# Tuning a nanobody against a Chromatiaceae GTPase

The target was a GTPase from Chromatiaceae, possibly a single domain of it: MSERPTLIFVYNADGGLFDRLSDAAHKIVSPATYRCDLCRITHGWFRERGAWTDFIRRLDADCRFLHRDGLRQRFPDLVVRLPAVLRLNGGRPEVCVAAEDLERCGNVEALMQLVETRCLSCHSQ

The starting design was a 126-residue nanobody: QVQLQESGGGLVQAGGSLRLSCAASERISNIALLGWFRQGPGKEREFAAAISTIFGSTYYADSVKGRFTISRDNDKNTVYLQMNSLKPDDTAVYYCAASYEFSINKYGEESEYAYWGQGTQVTVSS

Predicted structure:
């Protein structure tokens, strides 16, 4: 029986903006140039990717990543403040980590804890 | 829905190079995952390469690592597959594929890609 939840990480910035921020000088770029908190949190790990990738691989969930426009394609009627982490319940998305939670989130480890406590398990019902 | 069109296929001698292009009907920066698959004569379609626009990461099947390079040009809404050191075993129809969703664990699975081009034939002669 496969009961793994599906989590959707929705980024507020498109890939083009993110590519420009990741050029040769991007490690000097201040946090104010990242207008997406999920981008900010995971960008610190983006250059190395190993820790974020390892987290995603070890998480007991099917983790999917979308840009804002991708969310509109999949759920055209959904109105949600971005960035956000969504959990699918019977094909219906529900916010389990809100934009406000991500604003307070300082690093990938804090994000991992939020995801584990808010998005995973029957406790979150 | 994005529509994809491949070009650049053809006949090439072993050891040669080709660059395939995949033109998208919308901005590829809005697409989370773009990939290339190939189907050789009498074989199942198999993963060749993919690029994630979310993290900028590239992925390759072991059979093409070091010889193929996937890249993109956002201004032209085009994804490329540069194929070097081609071998007869690389003979296949090459398909461009896309998904608005990216999964790190499943980038090589056909089921991850909802949108497909018509394919372009690559033939490598000995």
């Amino acid at each position: 029986m496969s009961e793994r939840p599906t989590l959707i990480f929705v980024y507020n910035a498109d890939g083009g903006l993110f590519d420009r921020l990741s050029d040769a000088a991007h490690k000097i770029v201040s946090p104010a140039t990242y207008r997406c908190d999920l981008c900010r949190i995971t960008h610190g790990w983006f250059r190395e990717r190993g820790a974020w990738t390892d987290f995603i691989r070890r998480l007991d969930a099917d983790c999917r990543f979308l840009h804002r426009d991708g969310l509109r394609q999949r759920f055209p009627d959904l109105v949600v403040r971005l960035p956000a982490v969504l959990r699918l319940n019977g094909g219906r998305p529900e916010v389990c980590v809100a934009a406000e939670d991500l604003e307070r989130c300082g690093n990938v480890e804090a994000l991992m804890q939020l995801v584990e406590t808010r998005c995973l398990s029957c406790h979150s019902q | 829905q994005v529509q994809l069109q491949e070009s650049g296929g053809g006949l090439v001698q072993a050891g040669g190079s080709l660059r395939l292009s995949c033109a998208a009907s919308e901005r590829i920066s809005n697409i989370a995952l773009l990939g290339w698959f190939r189907q050789g004569p009498g074989k199942e379609r198999e993963f060749a390469a993919a690029i994630s626009t979310i993290f900028g990461s590239t992925y390759y099947a072991d059979s093409v690592k070091g010889r193929f390079t996937i890249s993109r040009d956002n201004d032209k809404n085009t994804v490329y597959l540069q194929m070097n050191s081609l071998k007869p075993d690389d003979t296949a129809v090459y398909y461009c594929a896309a998904s608005y969703e990216f999964s790190i664990n499943k980038y090589g699975e056909e089921s991850e890609y909802a949108y497909w081009g018509q394919g372009t034939q690559v033939t490598v002669s000995s």

No binder here was made or assayed, so every structure and binding effect is a prediction. Numbering runs sequentially along each chain, not by an antibody scheme.

The binder's CDR3 lay along a target strand. Binder F102 paired backbones with target F65, while binder E101, K106 and E112 formed salt bridges among target D62, R64 and R74. In CDR2, binder I54 and F55 rested against target Y11 and F65, and CDR1 reached target D69. Each variant was built on, and compared with, the incumbent, the best design so far. Swaps always name binder residues.

## Variant 1

The swaps were I31->E in CDR1, which grazed target H67, and S103->T in CDR3, which grazed target C63 and R64. The pair was a large predicted loss for binding.

Binder E31 and T103 hydrogen-bonded to target H67 and R64 respectively, but the pose shifted and binder T53 lost its bond to target H67. The new contacts may have cost better ones.

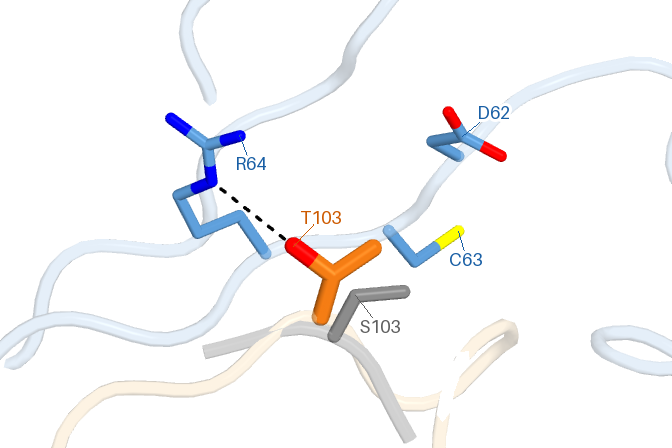
S103->T beside target D62, C63 and R64, with the old side chain gray, the new one orange and target residues blue. The close-ups each come from a single predicted structure, whose polar contacts are dashed; only those that persist from model to model count as bonds in the text.

## Variant 2

In CDR3, I104->L replaced a residue lying against target I56 and F65, and K106->R one salt-bridged to target D62. With these swaps, predicted binding improved, giving a new incumbent.

Binder L104 stayed greasy and settled against target helix residues T53 and I56. Binder R106 gave up the bridge and approached the like-charged target R64, so the contacts hardly explain the gain.

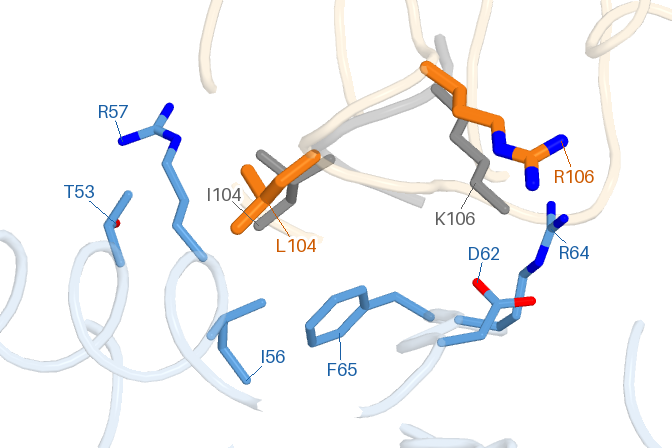
I104->L and K106->R near target T53, I56, D62, R64 and F65.

## Variant 3

This variant combined N30->L, A32->M, Y100->F and S103->T. The old residues had, respectively, leaned on target D69, brushed F65 and H67, leaned on Q73, and brushed C63 and R64. As a result of the swaps, computed affinity fell sharply.

Binder M32 pressed against target F65, L66 and H67, while binder I54 lost the last two and binder T53 lost its hydrogen bond. Methionine may have crowded CDR2, though binder F100 also let go of target Q73.

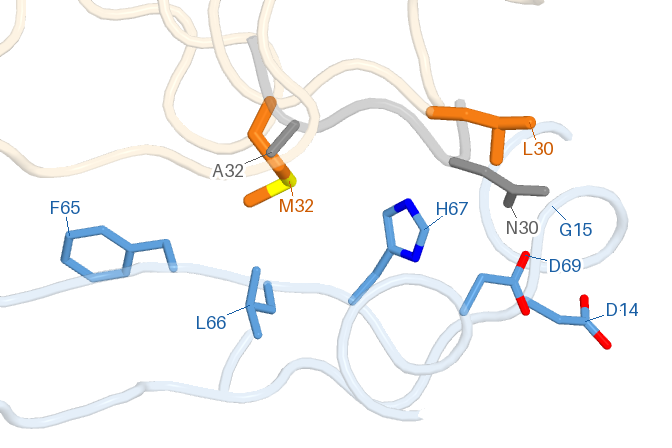
N30->L and A32->M near target F65, L66, H67 and D69.

## Variant 4

CDR1 received S29->D and I31->L, where the old residues touched target G15 and H67. CDR3 received S103->N, beside target C63 and R64, and L104->I, against target T53 and I56. The model expected binding to rise, and this became the incumbent.

Binder D29 met target D14, and binder L31 still only grazed target H67. Binder N103 hydrogen-bonded to target D62, and the restored I104 lay against target T53 and R57. Asparagine's longer polar reach plausibly helped, but no swap was isolated.

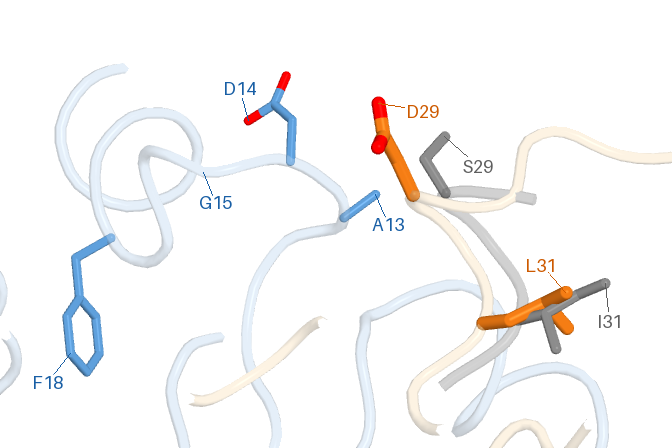
S29->D and I31->L near target D14, G15 and F18.

## Variant 5

I104->Y changed the residue against target T53 and R57, and Y115->I a CDR3 residue with no lasting contact. The predicted effect on complex formation was negligible, and the incumbent stayed.

Binder Y104 covered target T53, I56 and F65, but binder F55 lost target W52 and T53. One ring's gain perhaps offset the other's loss.

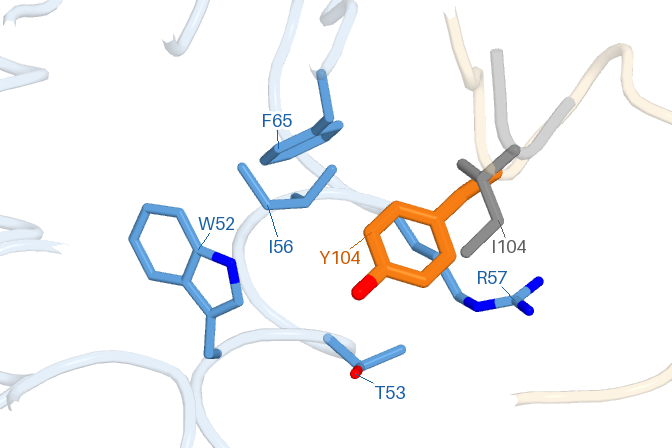
I104->Y among target W52, T53, I56, R57 and F65.

## Variant 6

F55->I removed a CDR2 ring resting on target W52, T53 and F65, and R106->Y removed the charge near target R64. In the predictions, this was a heavy loss for binding.

Binder I55 retained only target F65, and binder Y106 skimmed target R4 and D62. Hydrogen bonds to target H67 and D69 also vanished. Isoleucine probably could not span the patch the ring had covered.

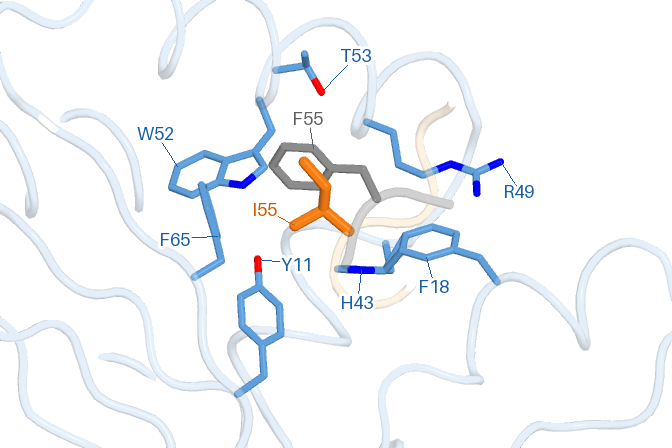
F55->I near target W52, T53 and F65.

## Variant 7

T53->K replaced the CDR2 hydrogen-bond partner of target H67, and N105->D a CDR3 residue brushing target R57. With these swaps, modelled binding weakened greatly.

Binder D105 gained a salt bridge to target R57, but binder K53 merely grazed target S22. Lysine was presumably too long to reproduce threonine's short-range bond.

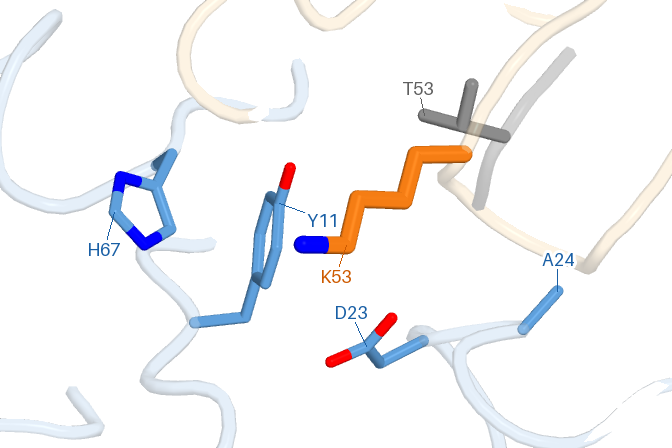
T53->K near target Y11, D23, A24 and H67.

## Variant 8

L31->V shortened a residue grazing target H67, and I104->N changed the one against target T53 and R57. As a result, predicted affinity dropped steeply.

Binder V31 still grazed target H67, but binder N104 made only glancing contacts, and binder F55 lost target T53. A small polar amide seemed a poor substitute for hydrocarbon against this helix.

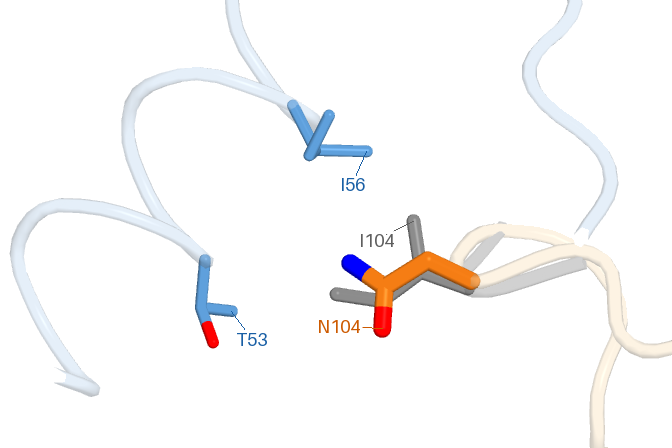
I104->N near target T53 and I56, with the old binder laid onto the new pose.

## Variant 9

N30->S shortened the CDR1 residue hydrogen-bonded to target D69, and G56->D added a side chain at a CDR2 position without steady contact. For this pair, the model expected binding to rise, and it became the incumbent.

Binder S30 still touched target D69, without the bond, and binder D56 sat near the like-charged target D19. Neither explains the gain, although binder D29 moving from target D14 toward G16 may have eased repulsion.

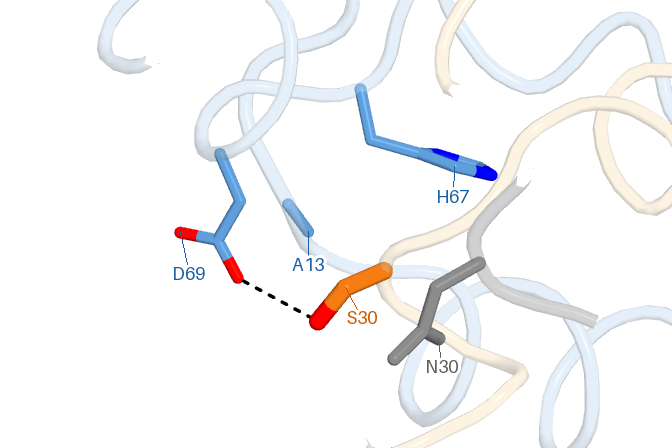
N30->S near target A13, H67 and D69.

## Variant 10

E101->D shortened the acid that bridged target R64 and R74 and lay against L66. I104->H changed the residue against target T53, I56 and R57. The computed consequence for complex formation was a large loss.

Binder D101 kept both bridges but no longer lay snugly along the arginines, and binder H104 left the helix for target F65. Close fit probably mattered beyond charge pairing.

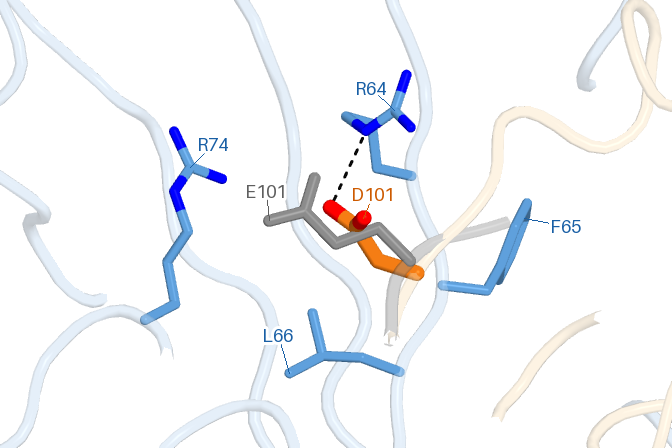
E101->D among target R64, F65, L66 and R74.

## Variant 11

The swaps were D29->N, Y59->I, I104->V and E112->K. The old residues had, respectively, bonded to target G15 and G16, brushed R57, lain along the T53 helix, and bridged to R64. Together the swaps were a predicted loss for binding.

Binder N29 kept target G15 but lost G16, and binder V104 touched only target F65. Binder I59 and K112 held no steady contact. Reversing a charge that had complemented an arginine was one plausible cost.

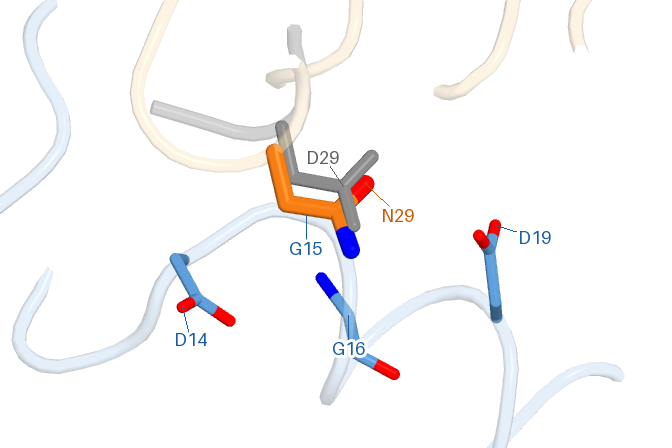
D29->N near target D14, G15, G16 and D19.

## Variant 12

S52->R enlarged a CDR2 residue with no lasting contact, and R106->S shortened the one near target R64. With these swaps, predicted binding weakened markedly.

Neither new residue engaged the target, yet binder F55 lost target W52 and binder E101 loosened against target R74. The effect may have been indirect, through loop shape. Removing an apparent repulsion did not rescue the variant.

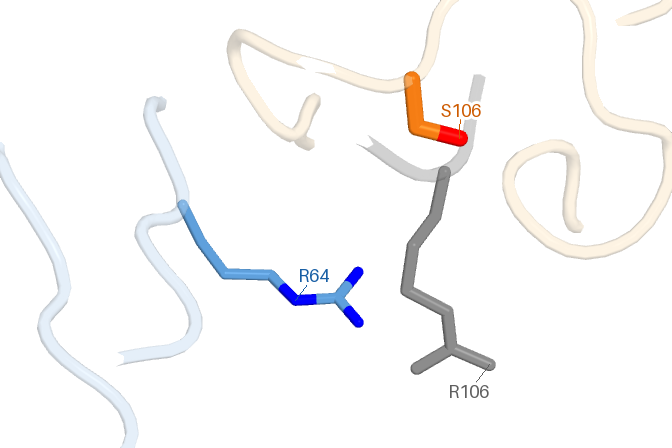
R106->S beside target R64.

## Variant 13

CDR2 received S52->L, F55->V, D56->F and S57->W. Both serines lacked steady contacts, the ring rested on target W52, T53 and F65, and the acid lay near target D19. As a result of the swaps, computed affinity decreased greatly.

Binder F56 reached target F18, and binder W57 reached target R49 and T53, but binder L52 and V55 held nothing. Neighbouring rings apparently could not replace the one at position 55.

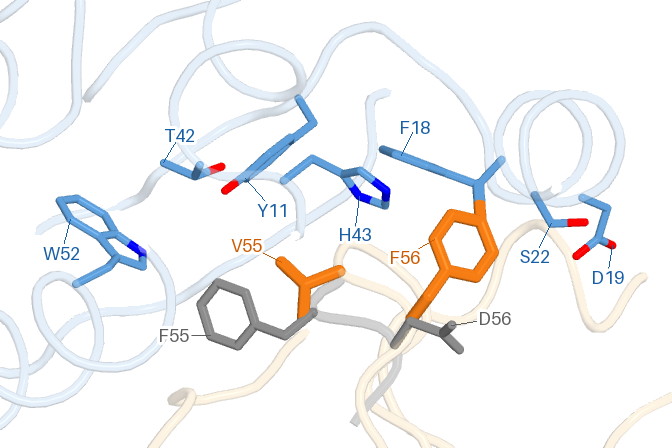
F55->V and D56->F near target F18, D19 and W52.

## Variant 14

S52->Y again enlarged the noncontacting serine, and N105->D changed a residue now hydrogen-bonded to the backbone of target R57. The model expected binding to fall.

Binder Y52 found no partner. Binder D105 bridged to target R57, while binder I104 lost that residue. Aspartate cannot donate a side-chain hydrogen bond as asparagine can, so the exchange may have been a poor one.

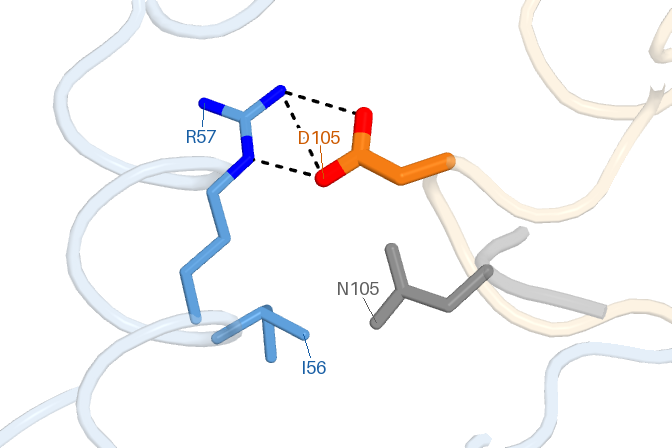
N105->D beside target I56 and R57.

## Variant 15

S30->E changed the residue against target D69, and F102->Y the one paired with target F65. The predicted consequence for complex formation was a loss.

Binder Y102 preserved the pairing. Binder E30 bonded to the backbone of target D69 but brought acid close to acid, and binder D29 loosened from target G15 and G16. Disturbance of CDR1 seemed the likelier cause.

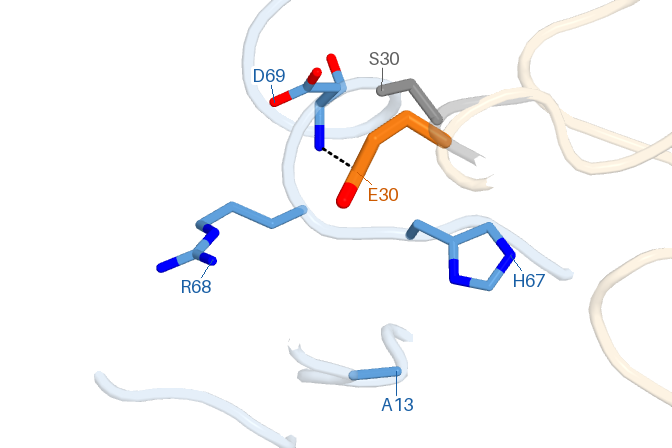
S30->E near target H67, R68 and D69.

## Variant 16

This variant combined S52->D, F55->L, E101->D and N105->S. The serine had no steady partner, while the others engaged, respectively, the target's W52 patch, its R64 and R74, and its R57 backbone. The set was a modelled loss for binding.

Binder L55 reached target H43, R49 and W52 but left T53 and F65. Binder D101 kept its bridges with a looser fit, S105 lost the hydrogen bond, and D52 stayed unengaged. Several small costs may have accumulated.

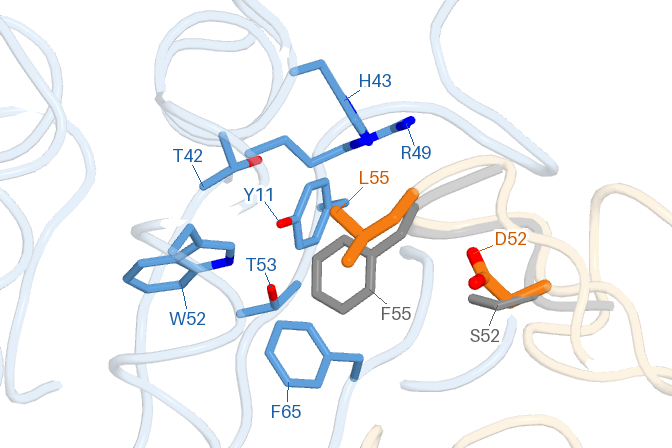
F55->L and S52->D near target H43, R49, W52 and F65.

## What the target wants

Variant 9 was the overall best, with a confidently modelled interface and predicted binding far above the start. It carried S29->D, N30->S, I31->L, G56->D, S103->N and K106->R.

Final sequence: QVQLQESGGGLVQAGGSLRLSCAASERIDSLALLGWFRQGPGKEREFAAAISTIFDSTYYADSVKGRFTISRDNDKNTVYLQMNSLKPDDTAVYYCAASYEFNINRYGEESEYAYWGQGTQVTVSS

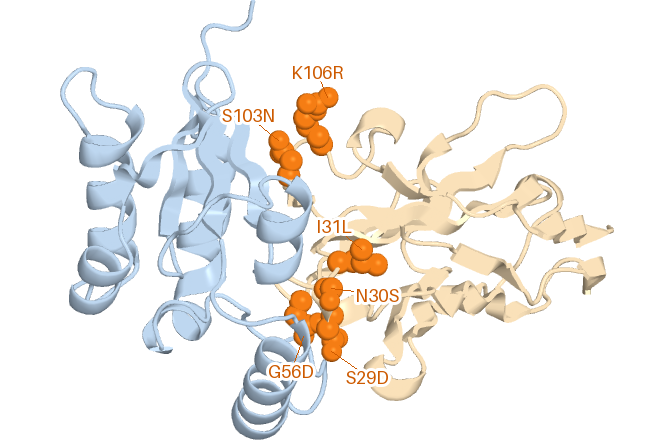
The final complex, with the target pale blue, the binder pale orange and side chains differing from the start as orange spheres.

Because swaps always came in groups, preferences at single positions remain inferences. The predictions favor a hydrophobic core around target F65 and the neighbouring helix: binder I54, an aromatic F55, F102 with its backbone pairing, and a sizeable nonpolar residue at 104. Isoleucine and leucine served there, and tyrosine appeared tolerable.

Around that core, they favor acids at binder 101 and 112 facing the target's arginines, with glutamate's length at 101. They also favor neutral hydrogen-bonding residues at binder 53, 103 and 105, for target H67, D62 and R57, and a small polar residue at 30.

The predictions counsel against replacing binder S52 or R106, shrinking F55, putting threonine at 103, or placing asparagine, histidine or valine at 104. Extra contacts were not expected to pay when established ones were lost.